# Nanobody designs against a bacterial response regulator receiver protein

The target is a bacterial response regulator receiver protein: MSRLLVVDDEANIRLLYSEELSDEGYSVETAATIAEAVEKLEQQAFDLAVLDIKLKNESGIELLQKIVKERHDMPVILCSAFSCYKDDFSAWLADSYVVKSGDMTELKEEIKRVLAKKAQRRAAGM

The starting nanobody, numbered sequentially rather than by an antibody convention, is: QVQLVESGGGLVQAGGSLRLSCAASGSSVDRYYMGWYRQAPGKQRELVAAISRYGFTNYADSVKGRFTLSRDNAKNTVYLQMNSLKPEDTAVYYCNVFDENDYWGQGTQVTVSS

Backbone model:
């Protein structure tokens, strides 16, 4: 069972994503802030993180940069209500970028695709 | 600490192709987020293509569909295949890793003539 971390400052979004992704067969943990997300990353391993770019008083790109610099073995999908961040070079550090919509199909497909790539990298050894 | 050396630049006519190489030593390329940057005279250095540690790629709009970034872990090398080259692609090209210090090598010159 793949273990996901979802970081979003909106409680309704955390609940929705936790329920929808748990229904897909994932184990889901959530965090409302960068500090909470960092604490969870230090306590346990995750297979993938979904990060909202715009957090209340913070930026998910800041957390993304920290994950990359510390070389956590974990891919990251950025999720944002806005498409304009796709051309922000700091956002290119992520393994995928999904624009939020009422339909979670794209996010679910990207999680599956990114996890498959991670599994292929582990198996290939080449 | 990873060390990177760019190569493969040259003079080519518009519409032509070049393949740039970024050879790494001291560490494995797949442990880093890596990017290709370019700098034309009098302009700031810009990121044009990047590859994540898991092999996902992103491209600037100006090069999408023409440039392809790939990684060969056995050779510890990242490549930038540049097709359908335009005079606007003329620049010195550099590879670097995200958030290493501000050290930049000499790069490799790409010149596209009309």

All structures and binding effects here, however plausible, are computed rather than measured.

## Design 1: Y54F/F56G

Variant Y54F/F56G behaves in the prediction much like the starting design, which remains the running best. In CDR2, Tyr54 hydrogen-bonds to the target's Asp73 and rests against Pro75, Lys118 and Arg121. Phenylalanine gives up that bond but keeps the packing, extending it to target Asp73, Asp95 and Lys117. Gly56 loses the hold Phe56 had on target Asp95, Arg113, Val114 and Lys117, so either these losses matter little or the gains offset them.

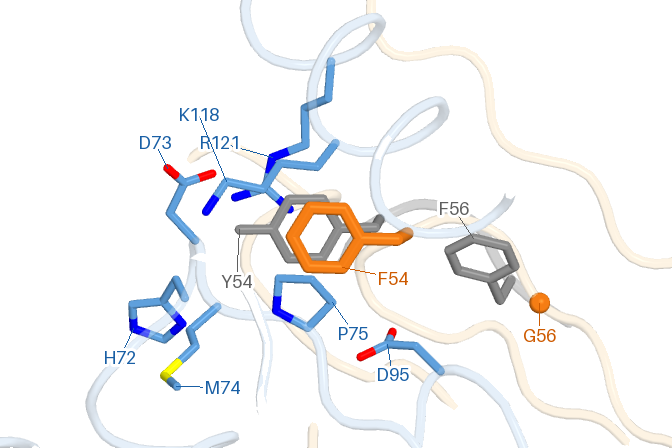
Y54F/F56G near target Asp73, Pro75, Asp95 and Arg121, with old side chains gray, new ones orange and target residues blue. Here and below, any dashes link polar atoms that lie close in one sampled model; the text goes by what most predictions agree on, which may be fewer bonds.

## Design 2: Y33R/F56G

The Y33R/F56G substitutions reduce predicted affinity, and the variant finds no reliable binding pose. Tyr33 in CDR1 lies on the target's Trp92 and Leu93, a hydrophobic surface ill suited to a charged arginine. Since F56G was tolerated in design 1, albeit with a different partner, Arg33 is the likelier culprit.

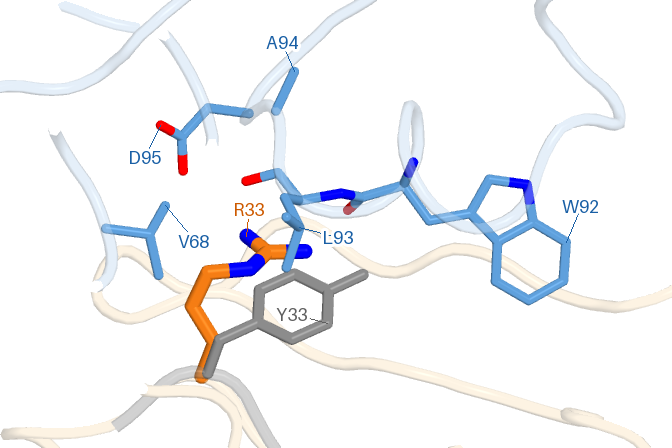
Y33R, laid onto the earlier design's pose, beside target Trp92 and Leu93.

## Design 3: S52E/G55S/F98Y/D99N

For S52E/G55S/F98Y/D99N, the prediction is a setback, with no dependable placement on the target. The binder's Ser52 hydrogen-bonds to target Asp95, and glutamate would bring like charges together there. Phe98 in CDR3 touches target Val68, Lys69 and Leu93, while the binder's Gly55 and Asp99 make no lasting contact. Repulsion is plausible, but these replacements cannot be judged separately.

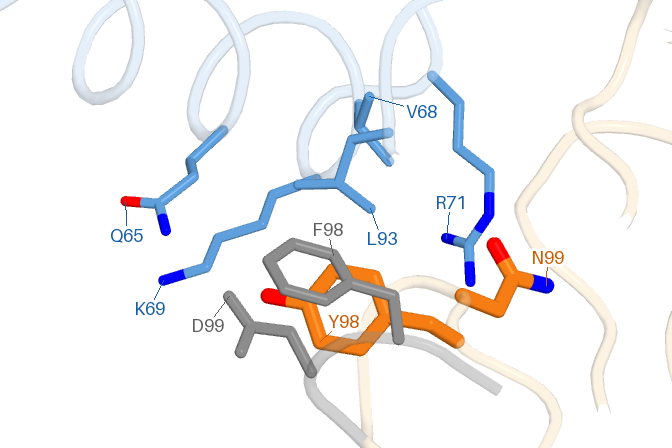
F98Y and D99N, laid onto the earlier design's pose, near target Val68, Lys69 and Leu93.

## Design 4: S52D/Y59E

Variant S52D/Y59E is modelled as a compromised binder without a settled pose. Again a carboxylate replaces the serine hydroxyl facing target Asp95. The binder's Tyr59 only grazes target Trp92, so I suspect position 52 more, although the added acid at 59 could contribute.

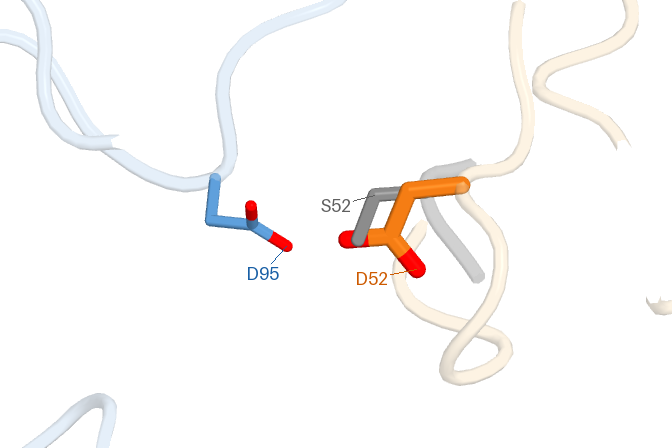
S52D beside target Asp95.

## Design 5: Y32S/R53H/Y54K/D99N

The Y32S/R53H/Y54K/D99N combination lowers expected affinity, and its position on the target is uncertain. It removes the Tyr32 ring from target Arg71, and the Arg53 side chain that hydrogen-bonds to the backbone of target His72. It also puts lysine where Tyr54 meets the target's positive Lys118 and Arg121. Any of these could be costly.

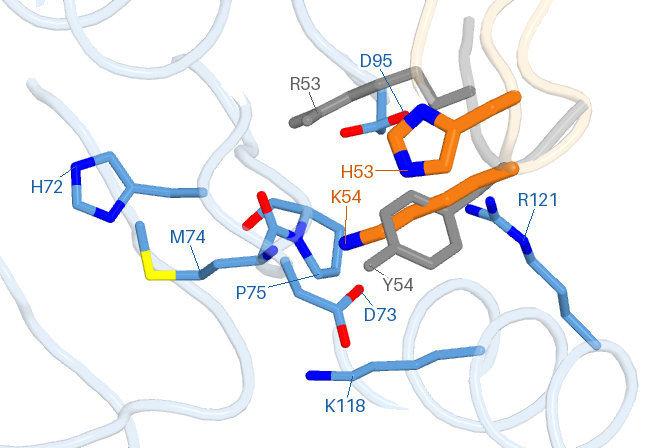
Y54K and R53H, laid onto the earlier design's pose, near target His72, Pro75, Lys118 and Arg121.

## Design 6: D30M/Y32E/R53Y/Y54N

The computed result for D30M/Y32E/R53Y/Y54N is a step backward, with no convincing complex. In CDR1, methionine cannot reproduce Asp30's salt bridge to target Arg121, and glutamate replaces the ring that lay on target Arg71. In CDR2, tyrosine lacks Arg53's charge, and asparagine offers much less packing surface than Tyr54. The blame cannot be apportioned.

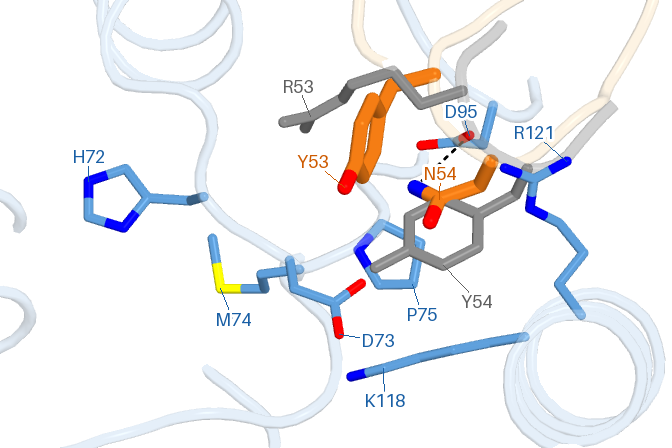
Y54N and R53Y near target His72, Asp73, Pro75 and Arg121.

## Design 7: R53I/Y54H/G55T/F98L

Variant R53I/Y54H/G55T/F98L comes out as a weaker predicted binder that cannot be placed with confidence. Isoleucine has no side-chain donor for the target's His72 backbone, histidine and leucine shrink the binder's contact residues at 54 and 98, and threonine restricts the backbone at 55. Disturbing the CDR2 tip is a recurring theme, though no single cause is isolated.

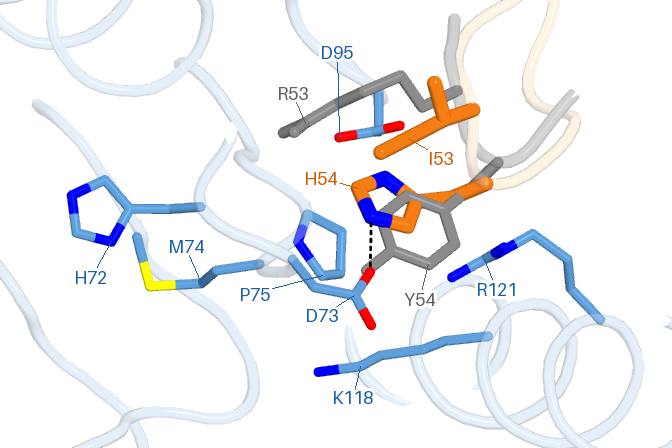
Y54H and R53I near target His72, Asp73, Pro75 and Arg121.

## Design 8: Y32E/F56K/N58F/Y59M

The Y32E/F56K/N58F/Y59M replacements reduce modelled affinity and leave the pose unresolved. Lys56 would sit near the target's Arg113 and Lys117, where repulsion is possible, and Phe58 might crowd target Trp92, against which the smaller Asn58 fits. The binder also loses Tyr32's contact with target Arg71, so several explanations remain open.

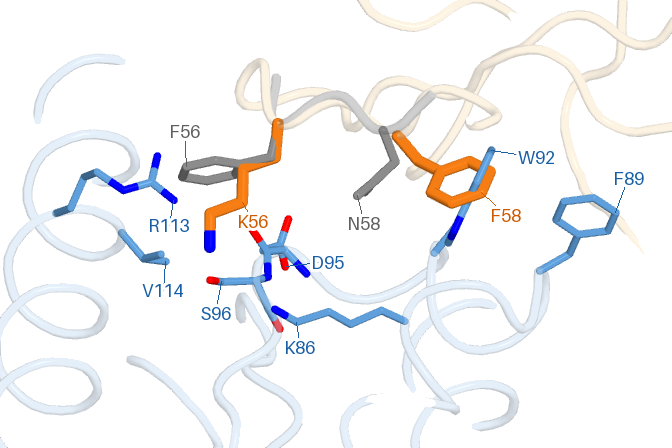
F56K and N58F, laid onto the earlier design's pose, near target Phe89, Trp92, Asp95 and Arg113.

## Design 9: R53N

For R53N, the prediction is a setback, and this replacement alone is enough to make the pose unreliable. Arg53 hydrogen-bonds to the backbone of target His72 and, through its own backbone, to target Arg121. Asparagine can donate hydrogen bonds too, but it is shorter and neutral, which suggests that this CDR2 position needs arginine's reach, its charge or both.

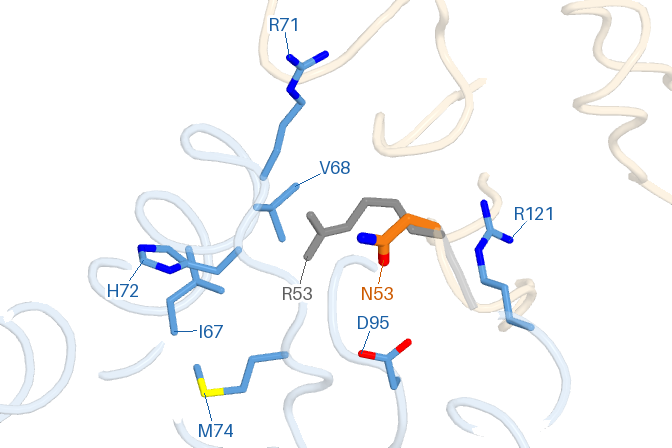
R53N near target Val68, His72, Met74 and Asp95.

## Design 10: F98Y

Variant F98Y behaves as a greatly improved binder in the prediction and becomes the running best. Tyr98 covers the same helical target residues as Phe98: Val68, Lys69 and Leu93. Elsewhere, the binder's Asp30, Ser52 and Arg53 gain packing against target Arg121, Asp95 and Val68 respectively, while Phe56 leaves target Arg113.

The new hydroxyl shows no hydrogen bond to the target, so the contacts do not fully explain so large a gain. The trouble in design 3 evidently involved the accompanying replacements.

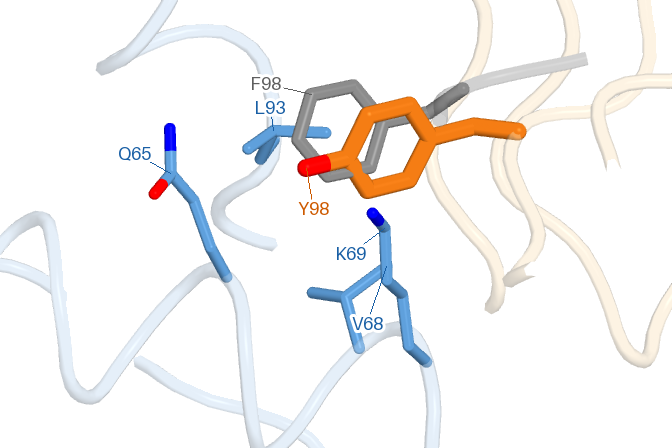
F98Y beside target Gln65, Val68, Lys69 and Leu93.

## Design 11: Y98W

The Y98W substitution sharply reduces predicted affinity, and no trustworthy pose remains. Tryptophan is still aromatic, but its indole is broader than the tyrosine ring. The space against target Val68, Lys69 and Leu93 probably suits a single ring better.

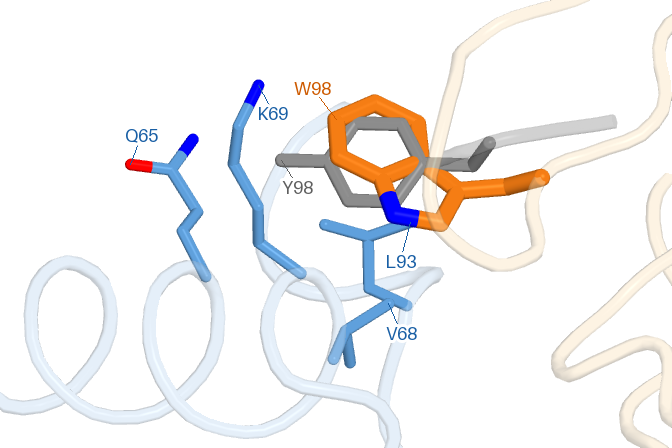
Y98W beside target Gln65, Val68, Lys69 and Leu93.

## Design 12: Y54F/D99S

For Y54F/D99S, the prediction is an improvement, and both replacements join Tyr98 in the running best. In design 10, Tyr54 hydrogen-bonds to target Arg121, Asp95 and the Asp73 backbone. Phe54 loses these bonds but packs against target Asp73, Met74, Pro75, Lys118 and Arg121, suggesting that the ring matters more than the hydroxyl.

Ser99, like Asp99, only brushes target Lys69, while the binder's Arg31 gains a hydrogen bond to target His72. Y54F brought no net gain alongside F56G in design 1, and neither replacement can claim this one alone.

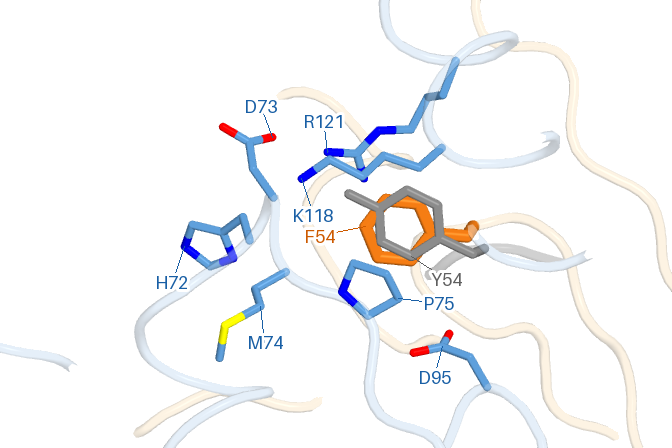
Y54F among target Asp73, Met74, Pro75, Lys118 and Arg121.

## Design 13: D30S/Y33F/S52Q/F56G

Variant D30S/Y33F/S52Q/F56G is modelled as an improved binder and becomes the running best. Where Ser52 hydrogen-bonded to target Asp95, the longer, neutral Gln52 packs against it and reaches the backbone of target Trp92 and Ala94 with hydrogen bonds. Phe33 keeps the tyrosine's hydrophobic contact with target Trp92 and Leu93, and Gly56 surrenders nearly all of Phe56's packing.

In CDR1, Ser30 touches target Met126, whereas Asp30 engaged Arg121. The binder's Arg31 trades hydrogen bonds to target His72 for a salt bridge with Asp73, though it also approaches the like-charged Arg121. The Gln52 bonds are an attractive explanation, but the credit belongs to the set.

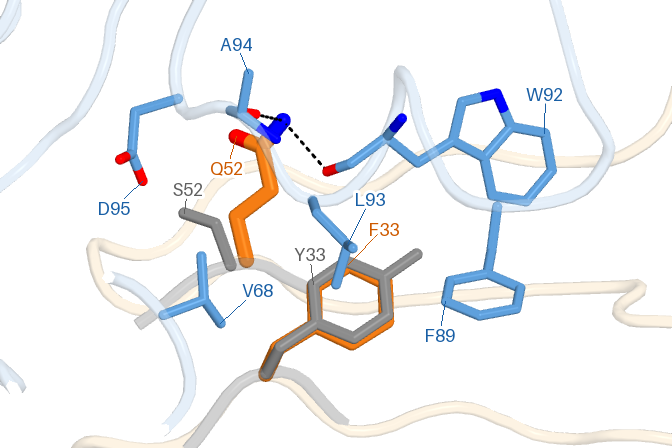
Y33F and S52Q near target Trp92, Leu93, Ala94 and Asp95.

## Design 14: F54Y/Y98K

The F54Y/Y98K substitutions greatly reduce expected affinity. Lys98 keeps contact with target Leu93 but lets go of Val68 and Lys69, and the binder's Arg31 loses its salt bridge to target Asp73. Tyr54 retains much of the packing and hydrogen-bonds to target Arg121 and the His72 backbone. Because tyrosine served at 54 earlier, I suspect mainly the exchange of a ring at 98 for a positive charge near target Lys69.

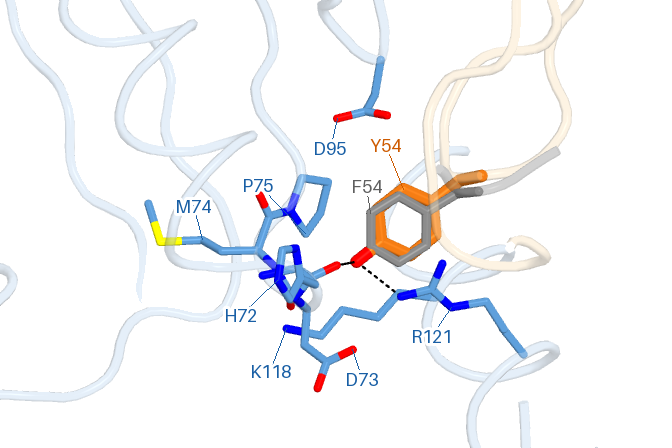
F54Y near target His72, Pro75, Asp95 and Arg121.

## Design 15: Y32H/G55T

The computed result for Y32H/G55T is a major setback. Tyr32, which in the running best lies on target His72, gives way to a histidine with no stable contact. Gly55 hardly meets the target, whereas Thr55 hydrogen-bonds to the Asp95 backbone and packs against Asp95, Val114 and Lys117.

Meanwhile the binder's Gln52 and Phe54 lose packing against target Asp95 and Lys117 respectively. Threonine may gain its contacts by displacing its neighbors, but the lost tyrosine could matter as much.

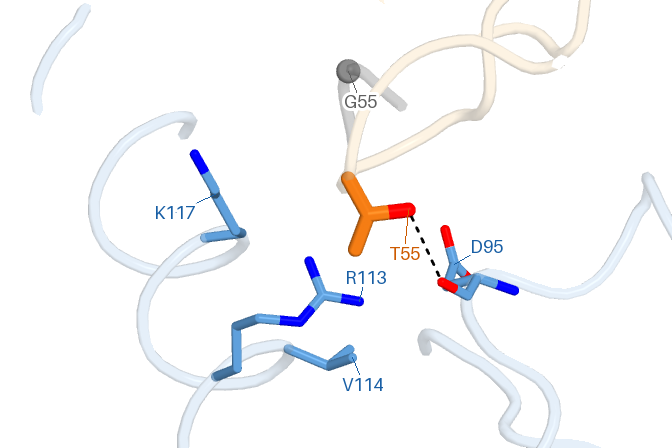
G55T beside target Asp95, Arg113, Val114 and Lys117.

## Design 16: F33R/Q52N/F54Y/N58G

Variant F33R/Q52N/F54Y/N58G is predicted to be a badly compromised binder with no secure pose. Arginine again replaces the ring over target Trp92 and Leu93, asparagine may be too short for Gln52's bonds to the target backbone, and glycine removes the side chain that Asn58 rests on Trp92. Besides restoring the hydroxyl at 54, then, the design probably undermines the grip around Trp92 from several sides.

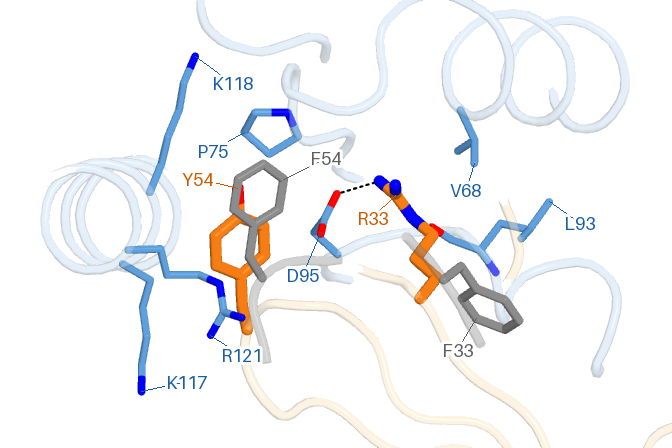
F54Y and F33R near target Pro75, Leu93, Asp95 and Arg121.

## Design 17: F54K

The F54K substitution severely reduces modelled affinity. Phe54 spans the target's Asp73–Pro75 loop, Asp95 and the helix bearing Lys117, Lys118 and Arg121. Lysine retains only Asp95, packing against it and hydrogen-bonding to its backbone, and the binder's Arg53 loses its backbone bond to target Arg121. A flexible cation seems a poor substitute for a flat ring among these basic side chains.

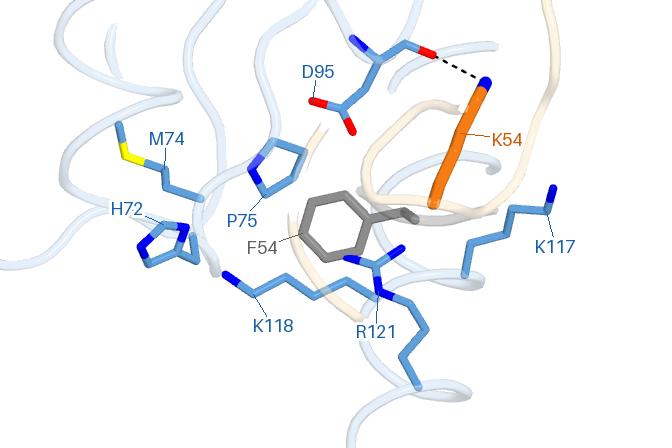
F54K near target Pro75, Asp95, Lys117, Lys118 and Arg121.

## Design 18: F54I/Y59Q

For F54I/Y59Q, the prediction is a large setback. Ile54 touches target Asp95, Val114 and Lys117 but abandons the Asp73–Pro75 loop, Lys118 and Arg121. Gln59 skims target Trp92 just as Tyr59 did, so position 54 is the likelier cause. Hydrophobicity alone appears insufficient there without the ring's shape.

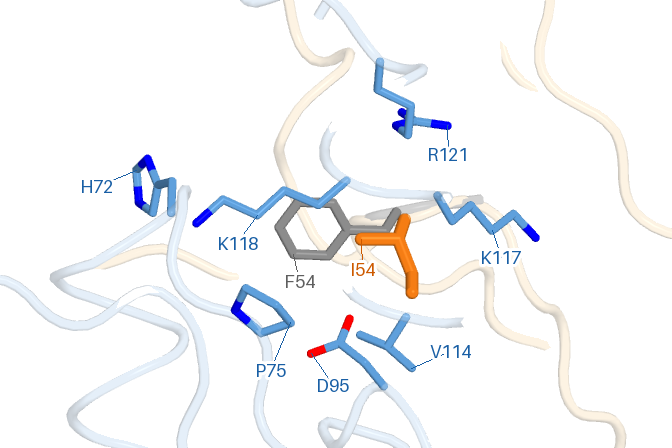
F54I near target Pro75, Asp95, Val114 and Lys117.

## Design 19: R53D

Variant R53D behaves as a far weaker binder in the prediction. In the running best, Arg53 packs against target Val68, hydrogen-bonds to the backbone of target Arg71 and Met74, and forms a salt bridge with Asp95. Aspartate loses all of these, keeping only the bond from its own backbone to target Arg121. It gains a salt bridge to target Arg122 but sits near the like-charged Asp73. As with R53N, the site appears to need a long, positive donor.

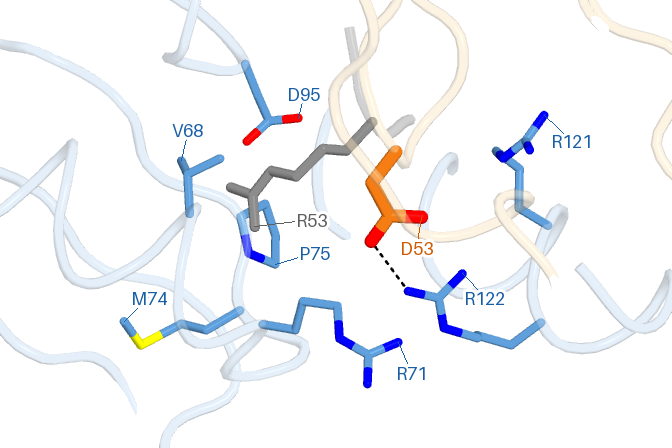
R53D near target Val68, Arg71, Met74, Asp95 and Arg122.

## What this target wants

The best overall is design 13, which carries D30S/Y33F/S52Q/Y54F/F56G/F98Y/D99S and is predicted to bind far better than the start, with a confidently modelled interface.

Its sequence is: QVQLVESGGGLVQAGGSLRLSCAASGSSVSRYFMGWYRQAPGKQRELVAAIQRFGGTNYADSVKGRFTLSRDNAKNTVYLQMNSLKPEDTAVYYCNVYSENDYWGQGTQVTVSS

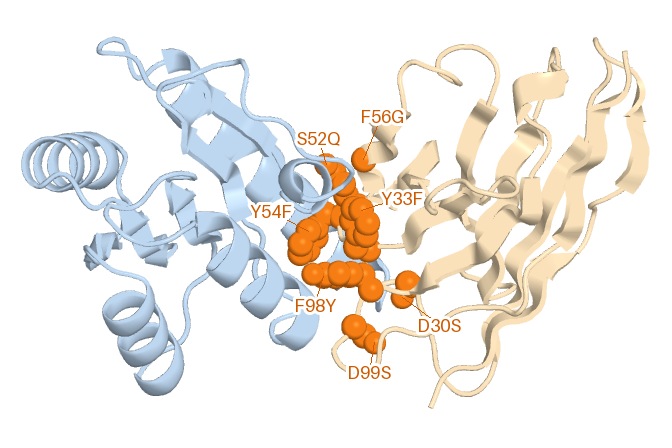
The whole final complex, with the target pale blue, the binder pale orange and side chains that differ from the start as orange spheres.

The predictions favor an interface built on the binder's positions 53, 54 and 98. Arginine at 53 reaches the target's loop backbone and Asp95. A six-membered aromatic ring at 54, phenylalanine in the best design, fits between target Pro75 and the basic helix. Tyrosine at 98 covers target Val68, Lys69 and Leu93, and does much better than either phenylalanine or tryptophan.

With less certainty, since these positions changed only in combinations, the predictions favor an aromatic residue at 33 over target Trp92 and Leu93, glutamine at 52, tyrosine at 32 and glycine at 55. The binder's Asn58 and framework Leu47 complete the packing around target Trp92, while positions 30, 56 and 99 tolerate small residues.

They disfavor shortening Arg53 or reversing its charge, and replacing the rings at 33, 54 or 98 with positive side chains. Acids at 52, facing target Asp95, also look unwise. A new hydrogen bond or salt bridge is not expected to help much when it comes at the cost of these central contacts.